User: This site sets a mixed chemical problem. Broad tryptophan and phenylalanine faces want greasy partners, the arginines and a lysine around them carry positive charge, and glycine-rich loops offer mostly backbone. The target is a phage head-tail joining protein domain-containing protein, perhaps only one domain of it, and the binder is a nanobody.

Target sequence: MADLLRQGAQWLEQQRTTCCSSPVAYRRPPDSVTVNATYGKTDVEMADESGLTVRSHVTDFLILASELGFGPKQGDQIVADGRVYEVIYLAGEGPWRWSDPYRTTFRIHTKDTTPQSEP

Starting nanobody sequence: QVQLQESGGGLVQAGGSLRLSCTASGRTDRTLAMGWFRQAPGKEREFVATVNLVDGSTDYADSVKGRFTISRDNAKNTVYLQMNSLKPEDTAVYYCAASDYINLRSVELVDYWGQGTQVTVSS

Here is the predicted structure of the unmutated complex.
Amino acid sequence: MADLLRQGAQWLEQQRTTCCSSPVAYRRPPDSVTVNATYGKTDVEMADESGLTVRSHVTDFLILASELGFGPKQGDQIVADGRVYEVIYLAGEGPWRWSDPYRTTFRIHTKDTTPQSEP
Amino acid sequence: QVQLQESGGGLVQAGGSLRLSCTASGRTDRTLAMGWFRQAPGKEREFVATVNLVDGSTDYADSVKGRFTISRDNAKNTVYLQMNSLKPEDTAVYYCAASDYINLRSVELVDYWGQGTQVTVSS
């Protein structure tokens, strides 16, 4: 029973990679590797000084753990679609969480840090 | 924050078999590989076997291929090393290892070590 559910989940993640992802550069200087990633987002909630909940979100990248080969760390970079994203630490989750219950896919939390052109 | 507890070591005659086990506890949700290393007296700690916890694939040092089998129990955070056709040169302290690197073949990639268990193979 559990093997069939695991096999089905693995198959679904392979299909996502095939049809719903794009190559990106994953950097941990001086190293860089090209991996397939899908965009996602994670909503975050914070209380302000007055106790009101403020909603925001971060850009996520979904990457097969077997493709990346190591756990993401804060400060790693992802270059996608001409933009530079930095892996950030999200309170309660760290730099990433498992995207699926069978632990095949990282969901990596990032912020766009693309340098802006000046004059 | 990962603790590794080994068991199963001991004294065995050449040609015999032993099964080592290692149970991981603590914050194990970020561990991507587990494996076994060994250290004979006067030698450097060397790679023996590893299992990729993401896809279940395994890898072995050439000196143990065909004789040793690493496996895991998904439900118990436990890996096993089945050691068959043991030789006196397999005598060493065997260490369980865990890492957030999927290809765990060198000591430099190890994040957590167990305490070690002695395996002695007599002639």

How does the starting design meet that surface?

Advisor: Through all three of its binding loops, with residues counted straight along each chain. Everything said here about structure or binding is computed, and nothing has been measured. In CDR1, the binder's Arg30 lies against the target's Trp96 and hydrogen-bonds to the backbone of target Glu93 and Trp96, while its Leu32 sits among target Phe70, Trp98 and Phe106. In CDR2, binder Val54 touches target Ala65. In CDR3, binder Asp100 and Ile102 pair backbone to backbone with target Gly71 and Gly69. Ile102 also covers Ser66 and Gly69, and Tyr101 between them rests on Phe70 and hydrogen-bonds to Arg28.

User: Round one is Leu53 to Trp, in the binder's CDR2. Leu53 has no lasting contact with the target. Is the change harmful or helpful?

Advisor: Harmful, apparently: predicted binding is plainly worse, so the starting design remains the running best. The model can't settle where Trp53 sits. A likely reason is bulk, since tryptophan is much larger than leucine and may not fit comfortably here.

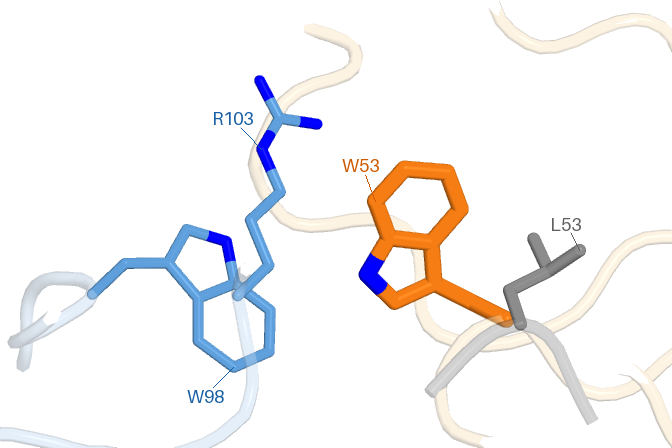
Leu53 to Trp near target Trp98 and Arg103, with the old side chain in gray, the new one in orange and the target in blue. These views use one predicted model apiece and draw its polar contacts as dashes; the text goes by what most predictions agree on, which may be fewer bonds.

User: Next door in CDR2, Val54 rests on target Ala65. Characterise the binding outcome of Val54 to Gln.

Advisor: Impaired binding, by a large margin, in the prediction. The running best is still the starting design. Gln54 has no reliable placement, so its contacts can't be read. The probable problem is polarity: glutamine puts a polar group where a small greasy side chain met a greasy alanine.

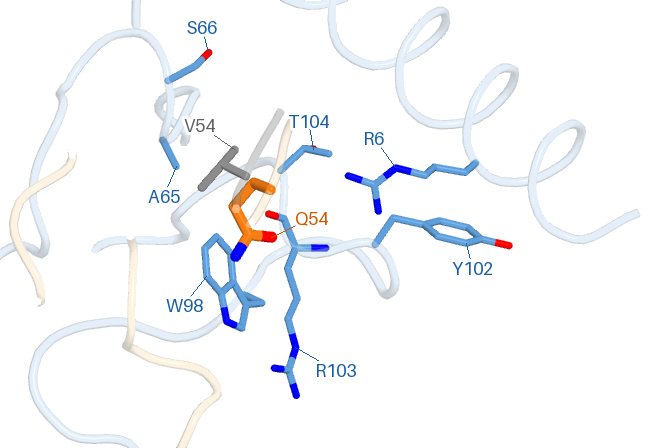
Val54 to Gln, laid onto the earlier design's pose, with target Arg6, Ala65, Ser66, Trp98, Tyr102, Arg103 and Thr104.

User: In CDR3, Tyr101 hydrogen-bonds to target Arg28 and lies on target Phe70. Should Tyr101 to Phe be avoided?

Advisor: Not necessarily; it is predicted to be neutral. With no gain, the running best keeps Tyr101. Phe101 still lies on target Phe70 but gives up the hydrogen bond to Arg28. The ring contact probably matters more here than that bond.

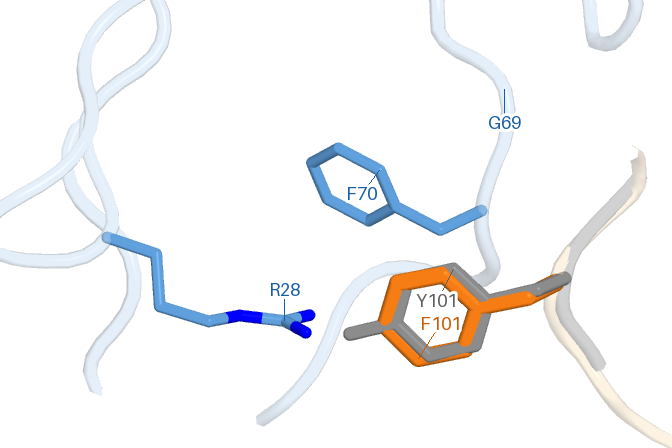
Tyr101 to Phe beside target Arg28, Gly69 and Phe70.

User: I'm planning to introduce Tyr101 to Leu instead, at the same spot against target Arg28 and Phe70. What happens to binding?

Advisor: Binding is predicted to decrease sharply, and the change is dropped. The model finds no dependable position for Leu101. Leucine is greasy but has no ring, so it is probably a poorer partner for target Phe70 than tyrosine or phenylalanine.

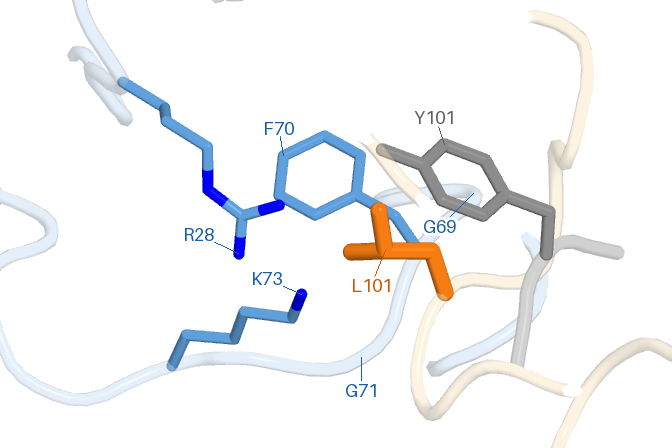
Tyr101 to Leu with target Arg28, Gly69, Phe70, Gly71 and Lys73.

User: Back to CDR1. Arg30 lies against target Trp96, and its side chain hydrogen-bonds to the backbone of target Glu93 and Trp96. Is Arg30 to His harmful or helpful?

Advisor: Helpful, apparently: predicted binding is better, and His30 is carried forward in the new running best. His30 keeps the contact with Trp96 and the hydrogen bond to its backbone, but loses the one to Glu93. Histidine's aromatic ring may simply suit the tryptophan better than arginine's long, flexible chain.

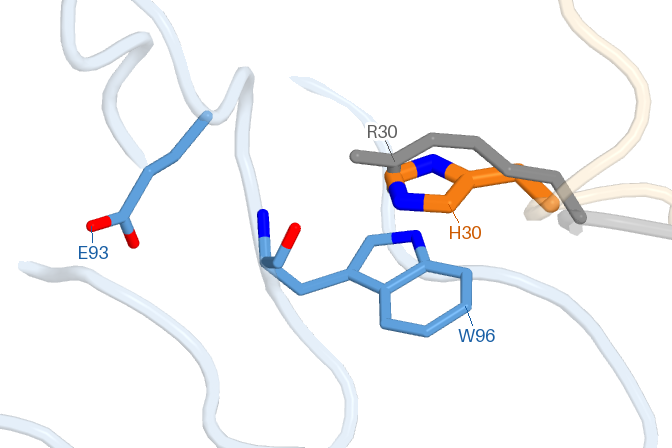
Arg30 to His beside target Glu93 and Trp96.

User: With His30 in place, consider Asn103 in CDR3, which has no lasting contact with the target. Characterise the binding outcome of Asn103 to Glu.

Advisor: Unchanged binding, as far as the prediction can tell, so the running best stays as it was. Glu103 has no lasting target contact either. A side chain this far from the target can plausibly take on a charge at little cost.

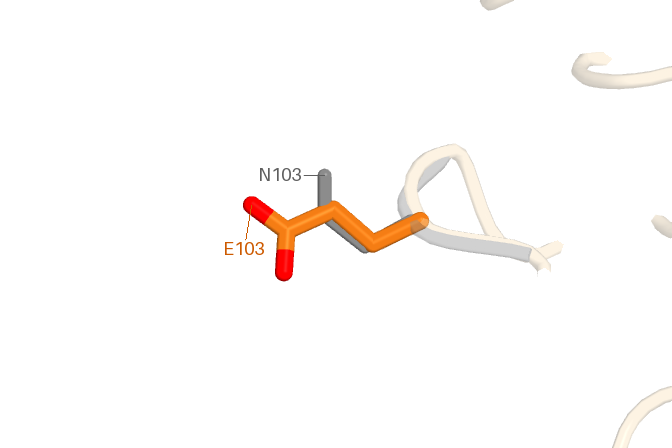
Asn103 to Glu, with no target residue close enough to be drawn.

User: Ser106, also in CDR3, makes no lasting contact with the target. Should Ser106 to Arg be avoided?

Advisor: Yes, predicted binding drops a long way, and the running best keeps Ser106. Arg106 gains no lasting contact with the target, so the contacts don't explain the loss. Arginine is far larger than serine and is charged, but how that does harm here remains open.

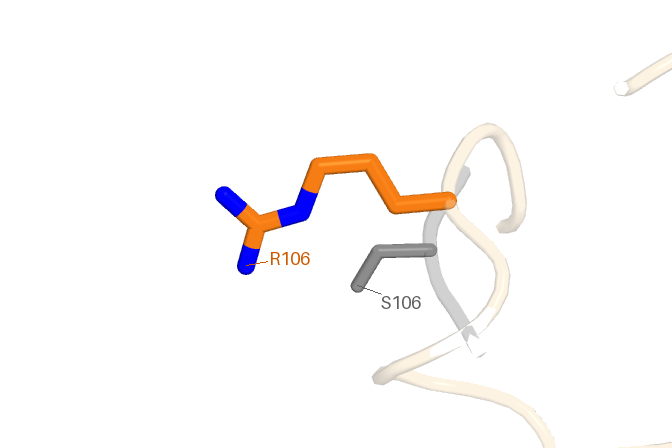
Ser106 to Arg, with no target residue close enough to be drawn.

User: In CDR1, the backbone of Asp29 hydrogen-bonds to target Trp98. I'm planning to introduce Asp29 to Leu. What happens to binding?

Advisor: Binding is expected to decrease steeply, so Asp29 stays in the running best. Leu29 can't be placed with any confidence. The change swaps a negative charge for a greasy side chain near target Arg103, which is positive, and losing that attraction is a likely part of the cost.

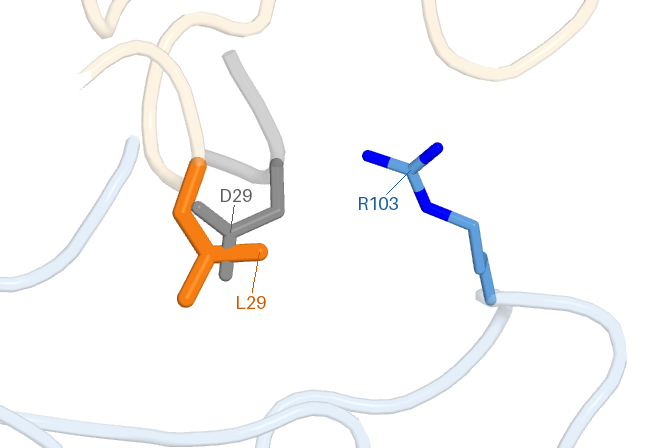
Asp29 to Leu near target Arg103.

User: Asp100 in CDR3 pairs backbone to backbone with target Gly71. Is Asp100 to Asn harmful or helpful?

Advisor: Harmful, apparently, and severely so in the prediction; the running best keeps Asp100. The pose around Asn100 is too uncertain to read. Asparagine is almost the same size as aspartate but has no charge, so the acid's attraction to nearby target Arg28 and Lys73 is probably what goes missing.

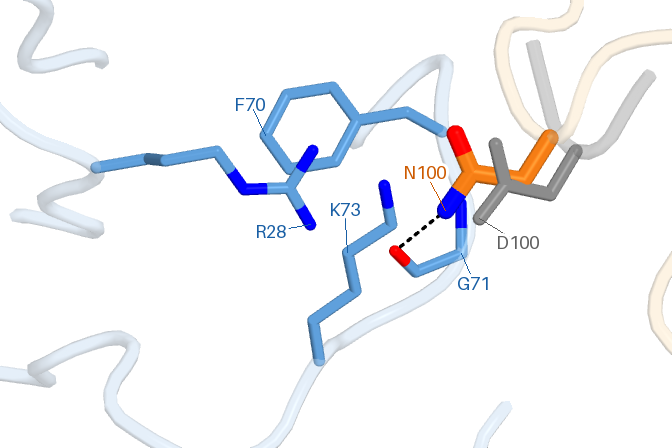
Asp100 to Asn with target Arg28, Phe70, Gly71 and Lys73.

User: Ile102, further along CDR3, lies against target Gly69 and shares a backbone-to-backbone hydrogen bond with it. Characterise the binding outcome of Ile102 to Lys.

Advisor: Impaired binding, with a large predicted loss, and the running best is unchanged. Lys102 gets no trustworthy position. Lysine brings a positive charge to a spot that held a purely greasy side chain, and the target's own Arg28 lies close by.

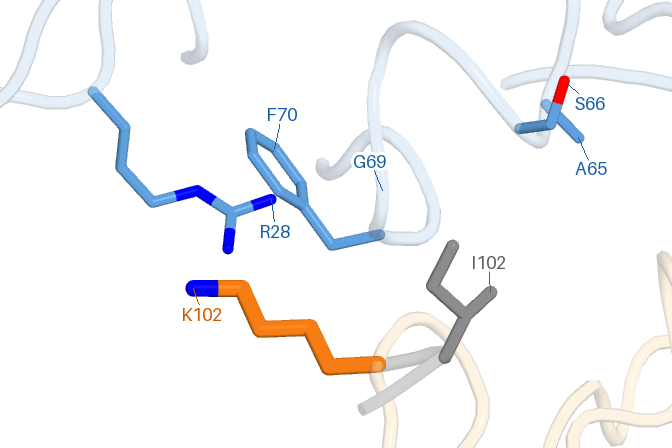
Ile102 to Lys, laid onto the earlier design's pose, with target Arg28, Ala65, Ser66, Gly69 and Phe70.

User: Ile102 could also become something greasy but bigger, at the same place against target Gly69. Should Ile102 to Trp be avoided?

Advisor: Yes, predicted binding drops, plainly though not drastically, so Ile102 stays. Trp102 keeps the backbone bond to Gly69 and spreads over target Ala65, Ser66 and Gly69. Meanwhile the binder's Val54 loses its contact with Ala65. The larger ring system probably crowds its neighbour out.

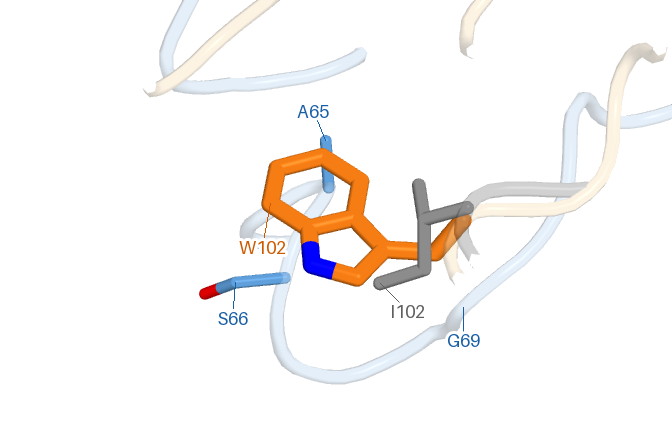
Ile102 to Trp against target Ala65, Ser66 and Gly69.

User: That returns us to CDR2, where Val54 touches target Ala65 in the running best. I'm planning to introduce Val54 to Asp. What happens to binding?

Advisor: Binding is predicted to decrease greatly, and Val54 is kept. Asp54 has no clear resting place in the model. A charged side chain is a poor match for greasy Ala65, and this fits the earlier result with polar glutamine.

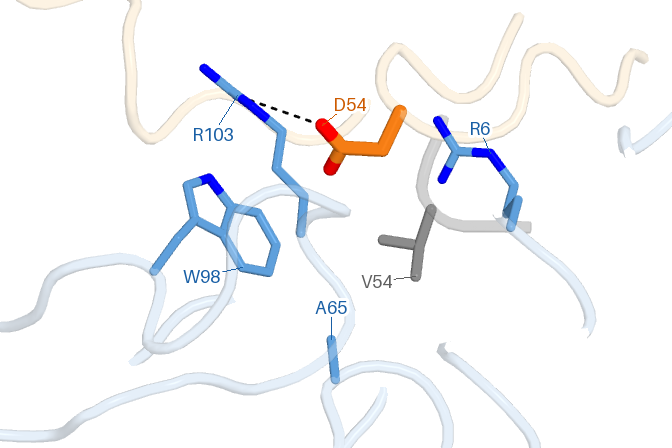
Val54 to Asp with target Arg6, Ala65, Trp98 and Arg103.

User: Asp29 in CDR1 holds target Trp98 through a backbone hydrogen bond. Is the gentler change, Asp29 to Asn, harmful or helpful?

Advisor: Harmful, apparently: predicted binding is plainly worse, though the loss is smaller than with leucine. The running best keeps Asp29. Asn29 retains the backbone bond to Trp98 and even adds a hydrogen bond to target Arg103. Since the contacts look no poorer, the missing negative charge beside that arginine is the likelier cause.

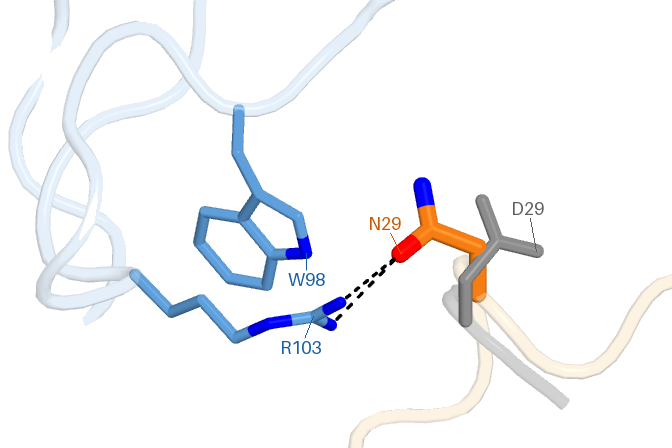
Asp29 to Asn beside target Trp98 and Arg103.

User: Tyr101 in CDR3 still bonds to target Arg28 and rests on target Phe70. Characterise the binding outcome of Tyr101 to Gly.

Advisor: Impaired binding, and heavily, according to the prediction. The running best holds on to Tyr101. The region around Gly101 can't be modelled with confidence. Glycine has no side chain, so nothing is left to cover Phe70 or reach Arg28.

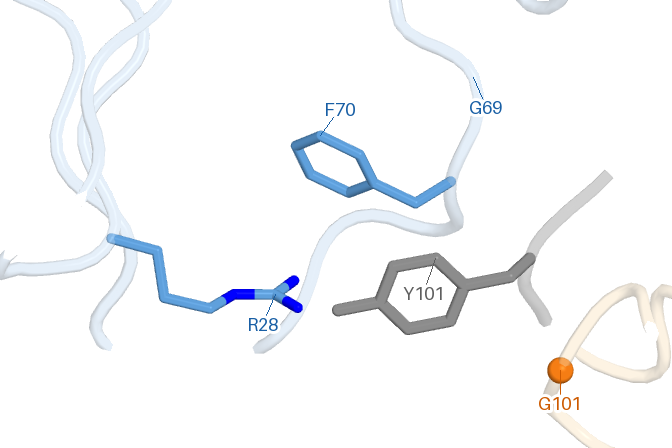
Tyr101 to Gly with target Arg28, Gly69 and Phe70.

User: Leu32 in CDR1 sits against three target residues, Phe70, Trp98 and Phe106. Should Leu32 to Ile be avoided?

Advisor: Yes, binding is predicted to drop severely, so Leu32 remains. Ile32 has no well-defined position. The two side chains are equally large and similarly greasy and differ in where they branch, so shape is the probable culprit in this aromatic pocket.

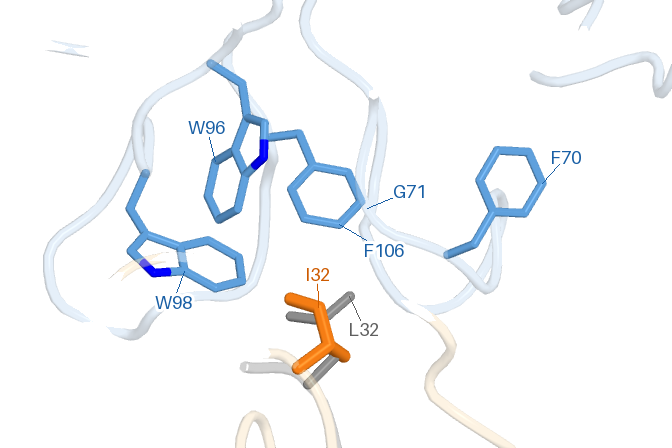
Leu32 to Ile with target Phe70, Gly71, Trp96, Trp98 and Phe106.

User: Asp100 in CDR3 meets target Gly71 backbone to backbone, which a different side chain might preserve. I'm planning to introduce Asp100 to Leu. What happens to binding?

Advisor: Binding is predicted to decrease by a wide margin, and the running best keeps its aspartate. Leu100 does preserve the backbone bond to Gly71, so that bond alone isn't enough. As with asparagine, the negative charge near target Lys73 is gone, which may account for the loss.

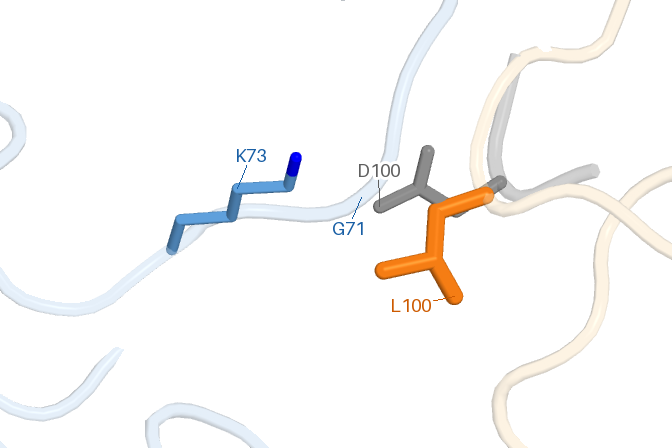
Asp100 to Leu beside target Gly71 and Lys73.

User: Tyr101, with its contacts to target Arg28 and Phe70, could also take a positive charge. Is Tyr101 to Lys harmful or helpful?

Advisor: Neither, apparently: predicted binding is about the same, so the running best keeps Tyr101. That is surprising. Lys101 sits close to target Lys73, a like charge, and the binder's His30 loses its hydrogen bond to the Trp96 backbone. The contacts don't explain why binding holds up.

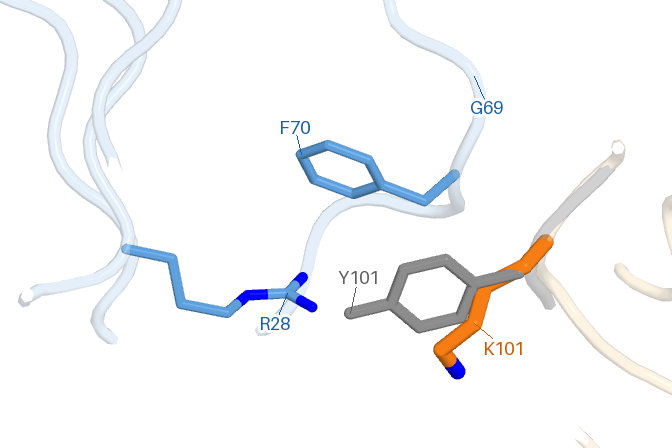
Tyr101 to Lys with target Arg28, Gly69 and Phe70.

User: Asp111, late in CDR3, has no lasting contact with the target. Characterise the binding outcome of Asp111 to Asn.

Advisor: Improved binding, in the prediction, and Asn111 joins His30 in the new running best. It makes no lasting contact with the target either. The change removes a negative charge at nearly constant size, but the contacts don't show why that helps.

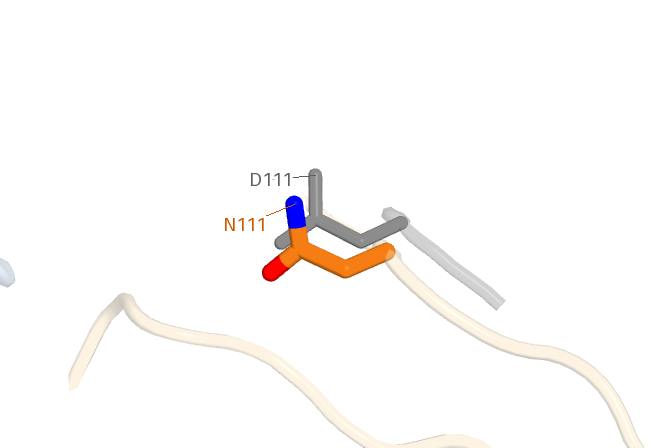
Asp111 to Asn, with no target residue close enough to be drawn.

User: Where does that leave the overall best?

Advisor: It is the starting design with two changes, Arg30 to His and Asp111 to Asn. Its predicted binding is far better than the start's, though the modelled interface earns only moderate confidence.

Final nanobody sequence: QVQLQESGGGLVQAGGSLRLSCTASGRTDHTLAMGWFRQAPGKEREFVATVNLVDGSTDYADSVKGRFTISRDNAKNTVYLQMNSLKPEDTAVYYCAASDYINLRSVELVNYWGQGTQVTVSS

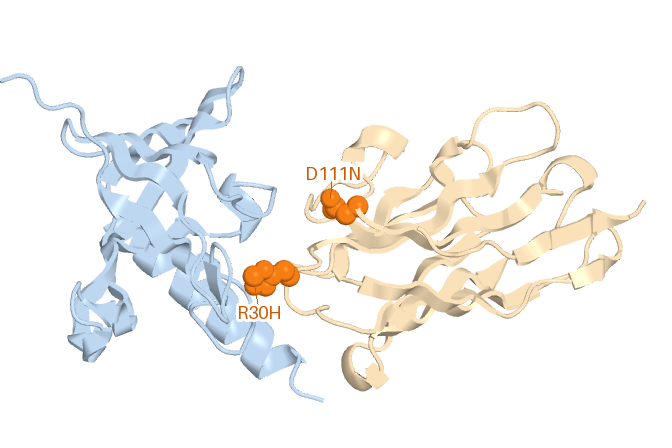
The whole final complex, with the target in pale blue, the binder in pale orange and the side chains that differ from the start as orange spheres.

User: So what does this target want from a binder?

Advisor: The predictions favor a greasy core with acids beside it. At position 32, they favor leucine among target Phe70, Trp98 and Phe106; even isoleucine costs a lot. At 54, they favor a small greasy side chain on Ala65, and both polar glutamine and charged aspartate fare badly. At 102, they favor isoleucine: lysine is much worse, and tryptophan is too big.

Positions 29 and 100 favor aspartate, near target Arg103 and Lys73 respectively. Neutral replacements lose at both, even where the backbone hydrogen bond survives. At 30, histidine against Trp96 is favored over arginine, the only alternative tried.

Position 101 is more tolerant but harder to read. Tyrosine, phenylalanine and lysine come out about level, while leucine and glycine fail, so an aromatic ring is a sensible choice but not a proven need.

Residues away from the target still deserve care. Tryptophan at 53 and arginine at 106 are predicted to hurt, glutamate at 103 makes no difference, and asparagine at 111 helps for reasons the contacts don't reveal. Overall, the predictions advise against putting polar groups on the greasy patch, removing the two acids, or adding bulk where space looks tight.